# Single and paired changes in a minibinder against a DUF1476 domain-containing protein

The target is a DUF1476 domain-containing protein from Alphaproteobacteria.

Target sequence: MSMNDREKAFEAKFAHDEEKRFRAVARRNKLLGYWAAEKLGLSGDAAESYAKDVVVADFVEAGDEDVIRKVLADFQAKGLDLTDRHIRLEIESLSAKVLAELE

Starting binder sequence: PESPVERALRIAREAVDALENGDYDALRALIARARRLRDRYKEDPEDAGKAAAARILENLLGYVLDYLKDRGDLELYYEFINQ

Predicted starting complex, target first:
């Protein structure tokens, strides 16, 4: 295997892993939205709408910070005793669950 | 009046809904609108709201493409890729 062949194999694996990671993040954000909607007392169409808002919140910038800020702000507005740490722990748990579901 | 960011988020939510419902006629119209609006907002790069709105719309386009590729809806994926 030439050096160029190993570079191409690495680049293909990295691109595949990156796509898998993007799929996992989108799915995780939807699940996070349902979790947060439940805490906010939302159900049915309202919960679905909230979960879509959480997915879309991730469009503002890279990383999870906009999603975390949105959910935290919504919890605080409702007077819930749920913190940044609770949200980050749930993100971690859902990320692991979603990756396990993908393989 | 609706700000650029509010408009971008509304279009993004509508596009995500159309995508998940398989309403591909609506999705095509929304993606075309998203592209035009992104390009228009990029004409004023010093406007922070328009710059943020353009990023939201660009990330929407990426999300839609990843979704279609992941589900194997390759005809629509390549249709959007070639625009």
């Amino acid at each position: 295997m030439s050096m160029n062949d190993r570079e191409k194999a690495f680049e293909a694996k990295f691109a595949h892993d990156e796509e898998k990671r993007f799929r996992a993040v989108a799915r995780r954000n939807k699940l996070l939205g349902y979790w947060a909607a439940e805490k906010l007392g939302l159900s049915g169409d309202a919960a679905e709408s909230y979960a879509k808002d959480v997915v879309v919140a991730d469009f503002v910038e890279a990383g999870d910070e906009d999603v975390i800020r949105k959910v935290l702000a919504d919890f605080q507005a409702k007077g819930l005793d749920l913190t940044d740490r609770h949200i980050r722990l749930e993100i971690e748990s859902l990320s692991a669950k979603v990756l396990a579901e993908l393989e | 009046p609706e700000s650029p960011v509010e408009r971008a988020l509304r279009i993004a939510r509508e596009a995500v809904d159309a995508l998940e419902n398989g309403d591909y006629d609506a999705l095509r119209a929304l993606i075309a609108r998203a592209r035009r609006l992104r390009d228009r907002y990029k004409e004023d790069p010093e406007d922070a709201g328009k710059a943020a709105a353009a990023r939201i719309l660009e990330n929407l386009l990426g999300y839609v493409l990843d979704y279609l590729k992941d589900r194997g809806d390759l005809e629509l994926y390549y249709e959007f890729i070639n625009q």

All structures and binding effects described here come from computation, and none has been measured.

## Helix 1 and the target surface from K52 to F59

The first step, D17S/L65V, is predicted to weaken binding relative to the starting design. On binder helix 1, D17 lies against the target's K52 and forms a salt bridge with it, whereas serine offers that lysine only a hydrogen bond. Position 65, on helix 3, has no lasting contact with the target as either leucine or valine. The lost charge pair is the likelier cause, although valine is less suited to a helix than leucine and may contribute.

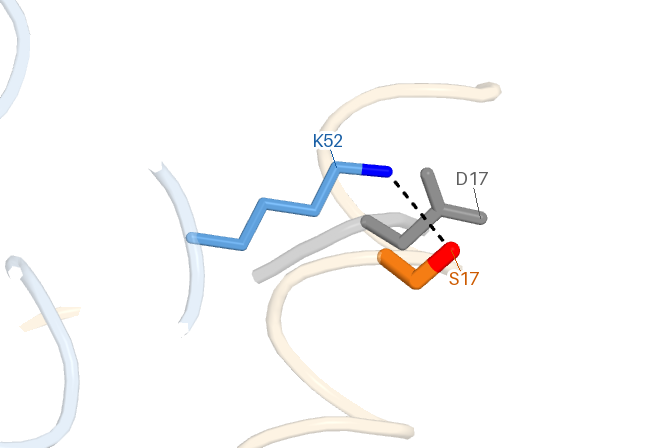
D17S is shown beside the target's K52, with the old side chain gray, the new one orange and target residues blue. Here and below, any dashes link polar atoms that lie close in one sampled model; some don't hold up in repeat predictions, and the text doesn't count them.

With A12M/V16I, predicted affinity falls sharply. In the starting design, A12 and V16 on helix 1 both rest against the ring of the target's F59. The variant cannot be placed on the target with confidence, so its contacts are unknown. Both replacements stay hydrophobic but add volume, which suggests that there is little spare room around this ring.

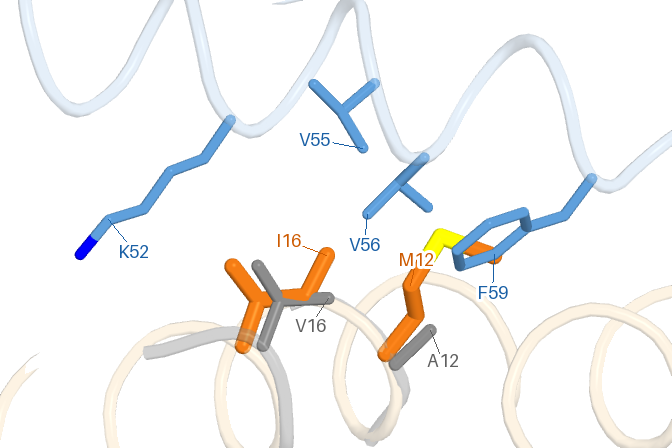
A12M/V16I is laid onto the earlier design's pose, with target residues K52, V55, V56 and F59.

L9M/R13Q gives a poorer predicted binder. Before the change, the binder's L9 only grazes the target's V56, while its R13 lies against V56 and forms a salt bridge with the target's D53. Glutamine is neutral and cannot keep that charge pair. This is a plausible cost, but the variant's binding geometry is uncertain and the methionine may share the responsibility.

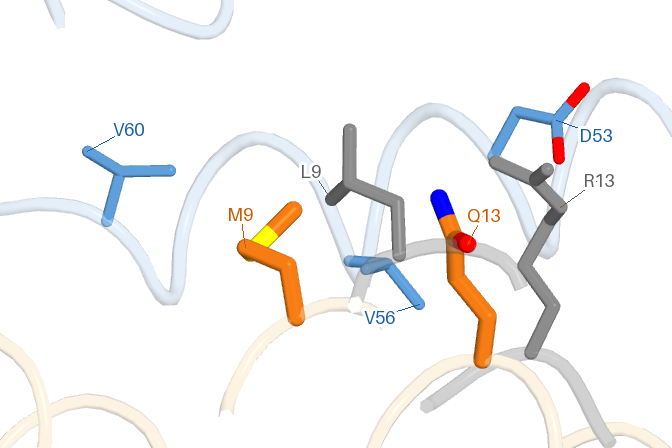
R13Q and L9M are shown with target residues D53, V56 and V60.

## Helix 3 and the target's F22, R23 and F59

L9V/Y63I brings a large predicted loss. The binder's L9 is marginal to the interface, but Y63 on helix 3 reaches across the target's A26, V55 and F59. A shorter, branched isoleucine probably cannot cover this hydrophobic patch as a flat aromatic ring does. No reliable complex emerges to confirm that reading, and neither change is tested alone.

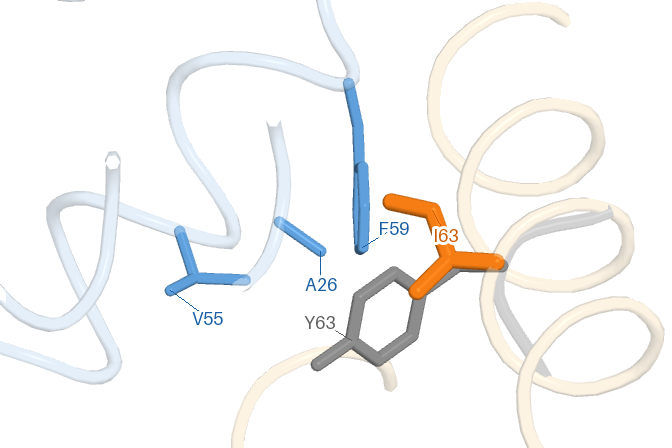
Y63I is laid onto the earlier design's pose, with target residues A26, V55 and F59.

E20S/D66I is predicted to bind much more tightly. On helix 1, E20 has a salt bridge with the target's K30 but also sits near the like charge of the target's E48. Serine gives up both and forms a hydrogen bond with the target's K52. On helix 3, D66 makes only glancing contact with the target's F22, whereas isoleucine settles against E19, F22 and R23. A hydrophobic side chain suits a site made of a phenyl ring and the aliphatic stems of charged residues.

Elsewhere, the binder's R13 loses contact with the target's V56, and the binder's V16 with the target's F59. The new packing and the relief of repulsion could each explain the predicted gain, and their shares cannot be separated. E20S/D66I is carried forward as the current lead.

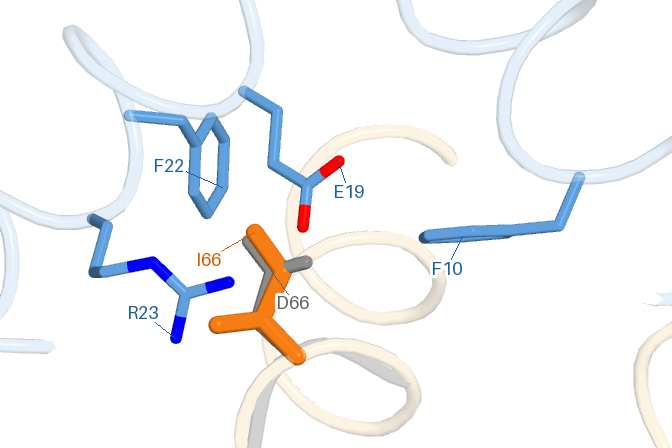
D66I is shown with target residues F10, E19, F22 and R23, the old binder being laid onto the new pose.

Against this lead, A12L/I56M is predicted to weaken binding greatly. The binder's A12 touches the target's F59 from helix 1, and its I56 meets the target's F59 and V60 from helix 3. How the variant would sit is unresolved. Crowding by leucine at position 12 would agree with the earlier result for methionine there, although replacing a compact isoleucine with a long, flexible methionine at position 56 could also disturb the fit.

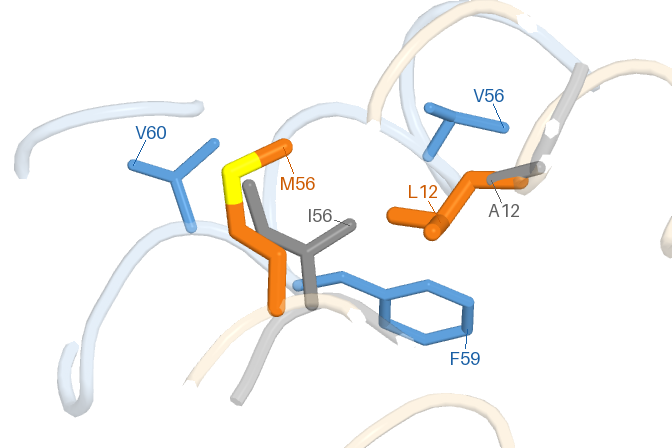
A12L and I56M are shown with target residues V56, F59 and V60.

N59A leaves predicted affinity about the same. The binder's N59, on helix 3, lies against the target's F59 and forms a hydrogen bond to its backbone. Alanine keeps the packing without the bond. Meanwhile the binder's R13 regains contact with the target's V56 and is no longer close to the positive charge of K52. Either the hydrogen bond is worth little or these adjustments offset its loss. The current lead retains asparagine.

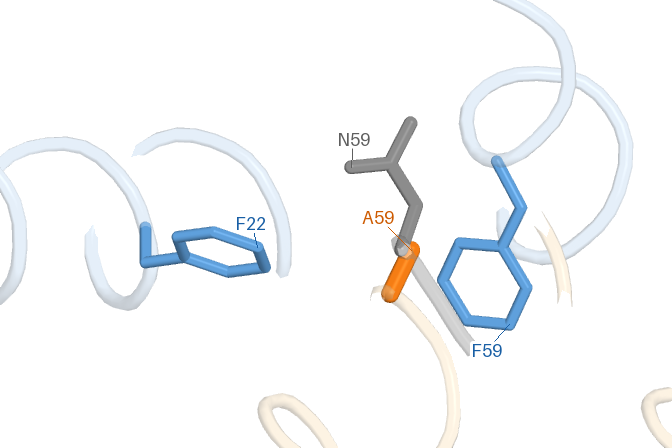
N59A is shown with target residues F22 and F59.

Predicted affinity falls with D70R. In the current lead, D70 on helix 3 lies against the target's R23 and forms a salt bridge with it. Arginine stays in contact with R23 but puts a positive charge beside another. The switch from attraction to repulsion probably explains the result, and a new contact between the binder's L9 and the target's V60 does not make up for it.

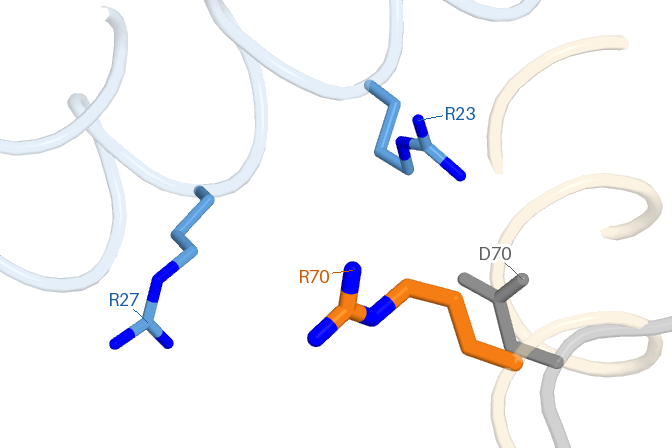
D70R is shown with target residues R23 and R27.

## The F59 patch and its polar borders

R13W/L60V is a much poorer predicted binder. In the current lead, the binder's R13 forms hydrogen bonds with the target's S49, including its backbone, and a salt bridge with D53, while lying along K52 despite their like charges. Tryptophan spreads over S49, K52, D53 and V56 and forms a hydrogen bond with D53, but the salt bridge and the bonds to S49 disappear. The binder's S20 also loses its hydrogen bond to K52.

On helix 3, position 60 touches the target's F59 as either leucine or valine. Broad aromatic contact therefore seems a poor substitute for arginine's polar interactions, although the shorter valine may also fit less well.

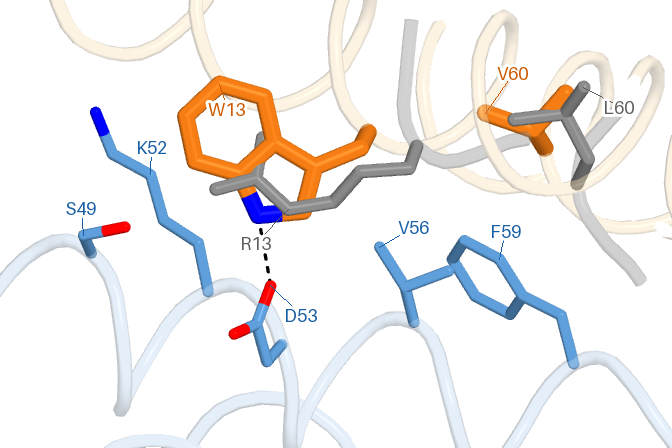
R13W and L60V are shown with target residues S49, K52, D53, V56 and F59.

A12L/L74F produces a steep predicted loss. The binder's L74, on helix 4, makes no persistent contact with the target, while A12 sits directly against the target's F59. The variant has no dependable modelled arrangement. Each enlargement of position 12 has now come with a large predicted loss, despite different partner changes, which points to a tight space beside F59. An effect of phenylalanine on the binder's own fold remains possible.

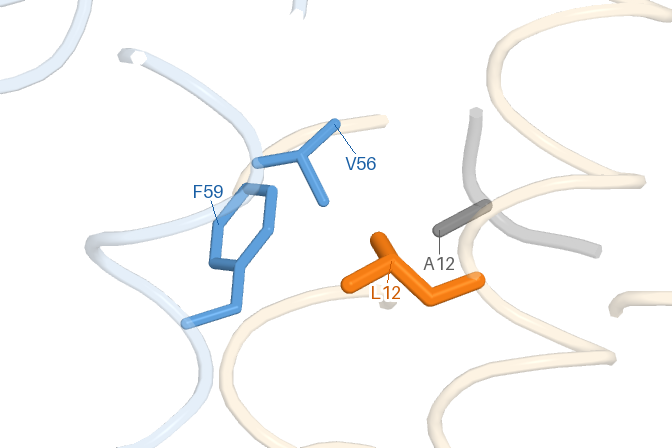
A12L is shown with target residues V56 and F59.

I56L/Y63K is predicted to bind far more weakly. Both changes are on helix 3, where I56 meets the target's F59 and V60, and Y63 covers its A26, V55 and F59. Leucine keeps the hydrophobicity of isoleucine with a different shape, whereas lysine removes a ring and brings a charge to a nonpolar patch. Loss of the tyrosine is the stronger suspect, as in L9V/Y63I, but the position of this variant on the target is too uncertain to settle the matter.

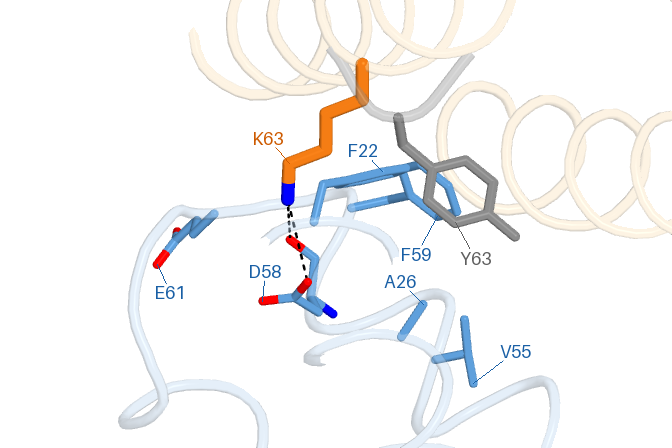
Y63K is shown with target residues F22, A26, V55, D58, F59 and E61.

For V16A/D70Y, predicted affinity drops a long way. In the current lead, the binder's V16 leans on the target's K52, and its D70 pairs with the target's R23. Alanine would reduce the packing from helix 1, and tyrosine cannot supply the negative charge on helix 3. The variant yields no trustworthy complex, so weakening at both sites is only an inference.

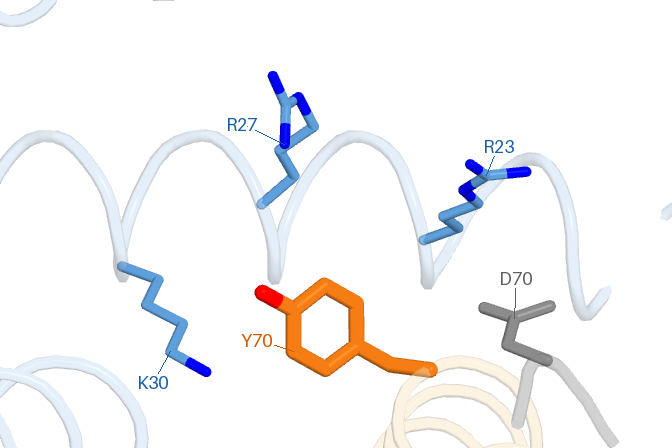
D70Y is shown with target residues R23, R27 and K30.

## Around the target's F22, V60, R23 and D53

G62L is predicted to strengthen binding. The binder's G62, on helix 3, has only a faint contact with the target's F22, and leucine supplies a hydrophobic side chain that rests against the ring. This probably fills space that glycine leaves open, and leucine also favors a helix more than glycine does. Because the change is made alone, the predicted gain belongs to position 62. G62L joins E20S/D66I in the current lead.

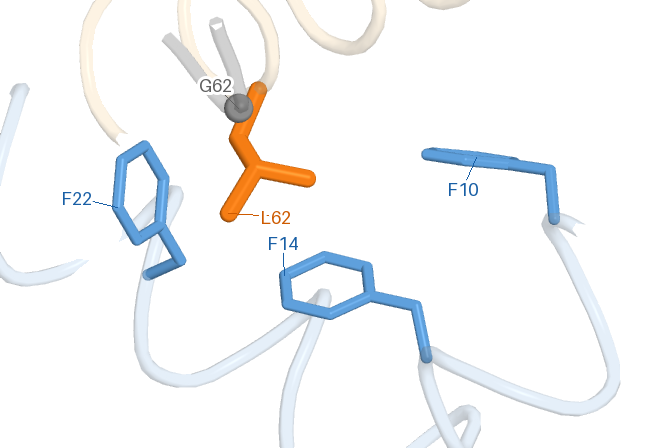
G62L is shown with target residues F10, F14 and F22.

I56Q results in a predicted loss against the updated lead. Glutamine at binder position 56 touches the target's F59 and V60 just as isoleucine does, and the binder's R13 gains packing against the target's D53. The contacts alone therefore do not explain the outcome. A likely reason is that a polar amide pays to shed water beside these nonpolar side chains and finds no hydrogen-bond partner in return.

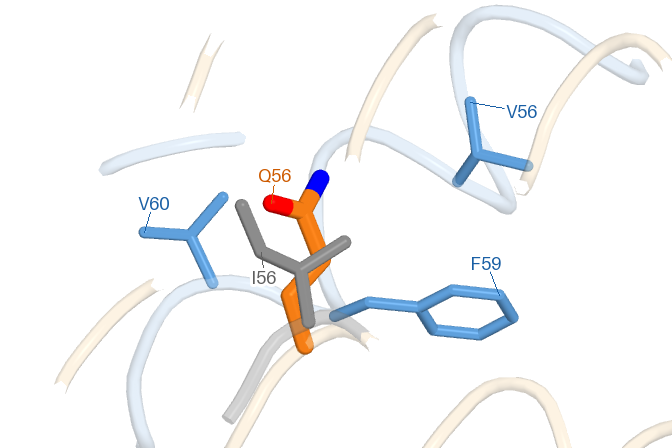
I56Q is shown with target residues V56, F59 and V60.

K42R/D70A is predicted to bind more weakly. Binder position 42, on helix 2, has no sustained contact with the target as lysine or arginine. At position 70, alanine loses both the salt bridge and the packing that aspartate makes with the target's R23. The neighboring salt bridge between the binder's K69 and the target's E19 also goes, so the cost probably arises at this end of helix 3.

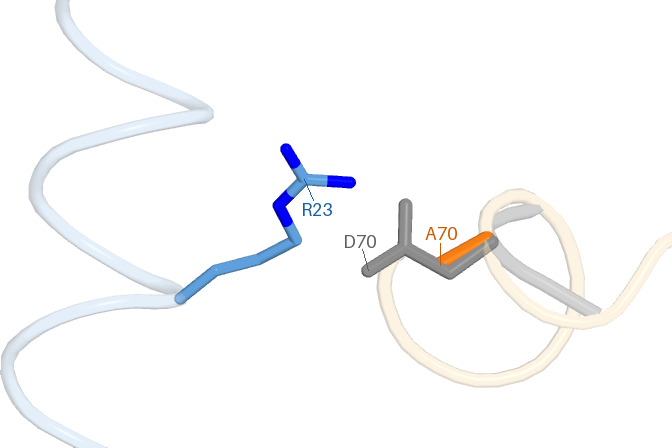
D70A, from the K42R/D70A variant, is shown with the target's R23.

Predicted affinity also falls with D70A/F80L. Binder position 80, on helix 4, does not engage the target before or after the change. Here A70 remains against the target's R23, though without a salt bridge. The binder's K69 gains packing against the target's E19, and its R13 gains packing against the target's S49 while leaving the like charge of K52. These apparently helpful shifts do not rescue the variant, which suggests that touching R23 is not enough without an opposite charge.

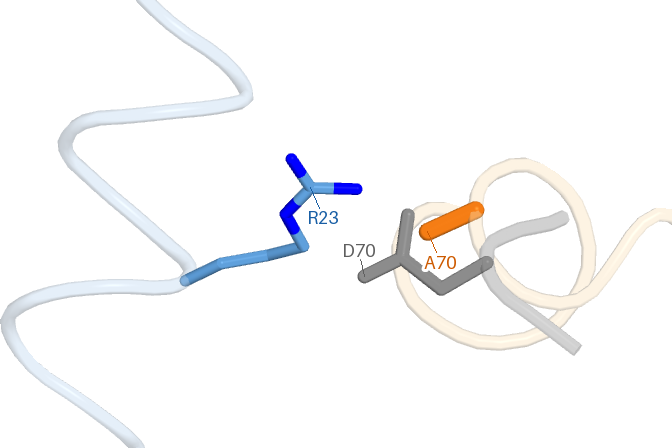
D70A, from the D70A/F80L variant, is shown with the target's R23.

R13E alone causes a large predicted loss. The binder's arginine forms hydrogen bonds with the target's S49, lies along K52 and pairs with D53. Glutamate keeps none of these interactions and places a negative charge near D53. Although an acid might seem suited to the nearby K52, no salt bridge forms with it. Together with the glutamine and tryptophan variants, this suggests that position 13 is best used to complement D53 and S49.

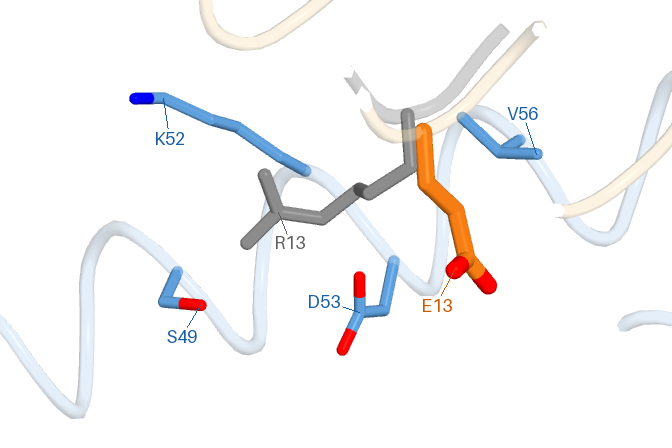
R13E is shown with target residues S49, K52, D53 and V56.

D70A by itself gives a poorer predicted binder. Alanine only brushes the target's R23, and the salt bridge is gone. Other contacts shift as well: the binder's L62 moves from the target's F22 to F10, its I81 meets the target's E7, and its R13 gains packing against the target's D53. This step shows that D70A is sufficient for a predicted loss without K42R or F80L. The missing charge pair is common to every replacement at position 70 and is the likeliest explanation.

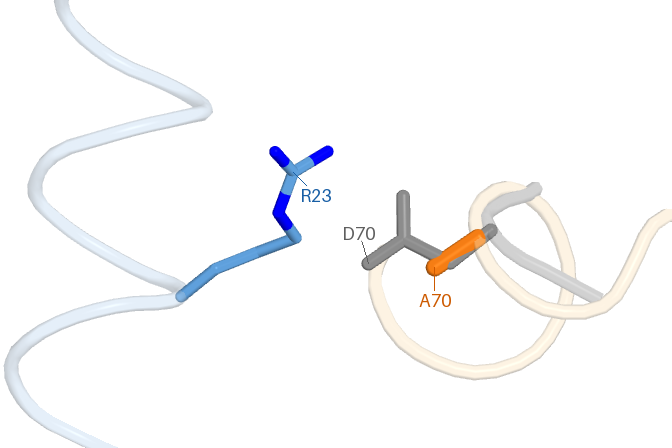
D70A as a single change is shown with the target's R23.

## The resulting interface

The best design overall carries E20S/G62L/D66I. It is predicted to bind much more tightly than the starting design, and its interface is modelled with confidence.

Final binder sequence: PESPVERALRIAREAVDALSNGDYDALRALIARARRLRDRYKEDPEDAGKAAAARILENLLLYVLIYLKDRGDLELYYEFINQ

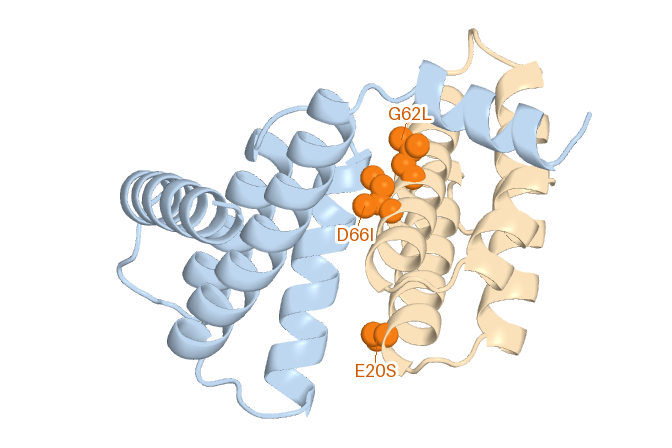
The whole final complex is shown with the target pale blue, the binder pale orange and the side chains that differ from the start as orange spheres.

The predictions favor a closely fitted, largely hydrophobic center around the target's F59, formed by the binder's A12, I56, N59, L60 and Y63. Position 12 appears to need a small side chain and position 63 an aromatic one, though both inferences rest on paired changes. Position 56 prefers isoleucine to polar glutamine, while position 59 tolerates alanine. Beside this center, the predictions favor hydrophobic cover for the target's F22, supplied by the binder's L62 and I66, the latter supported only in combination with E20S.

At the borders, the predictions favor complementary charges: the binder's R13 with the target's D53, D70 with R23 and, on less direct evidence, D17 with K52 and K69 with E19. The binder's V16 and S20 add packing and a hydrogen bond at the target's K52. The changes they disfavor are added bulk at binder position 12, polar or charged groups against the F59 patch, and removal or reversal of the charges at binder positions 13 and 70.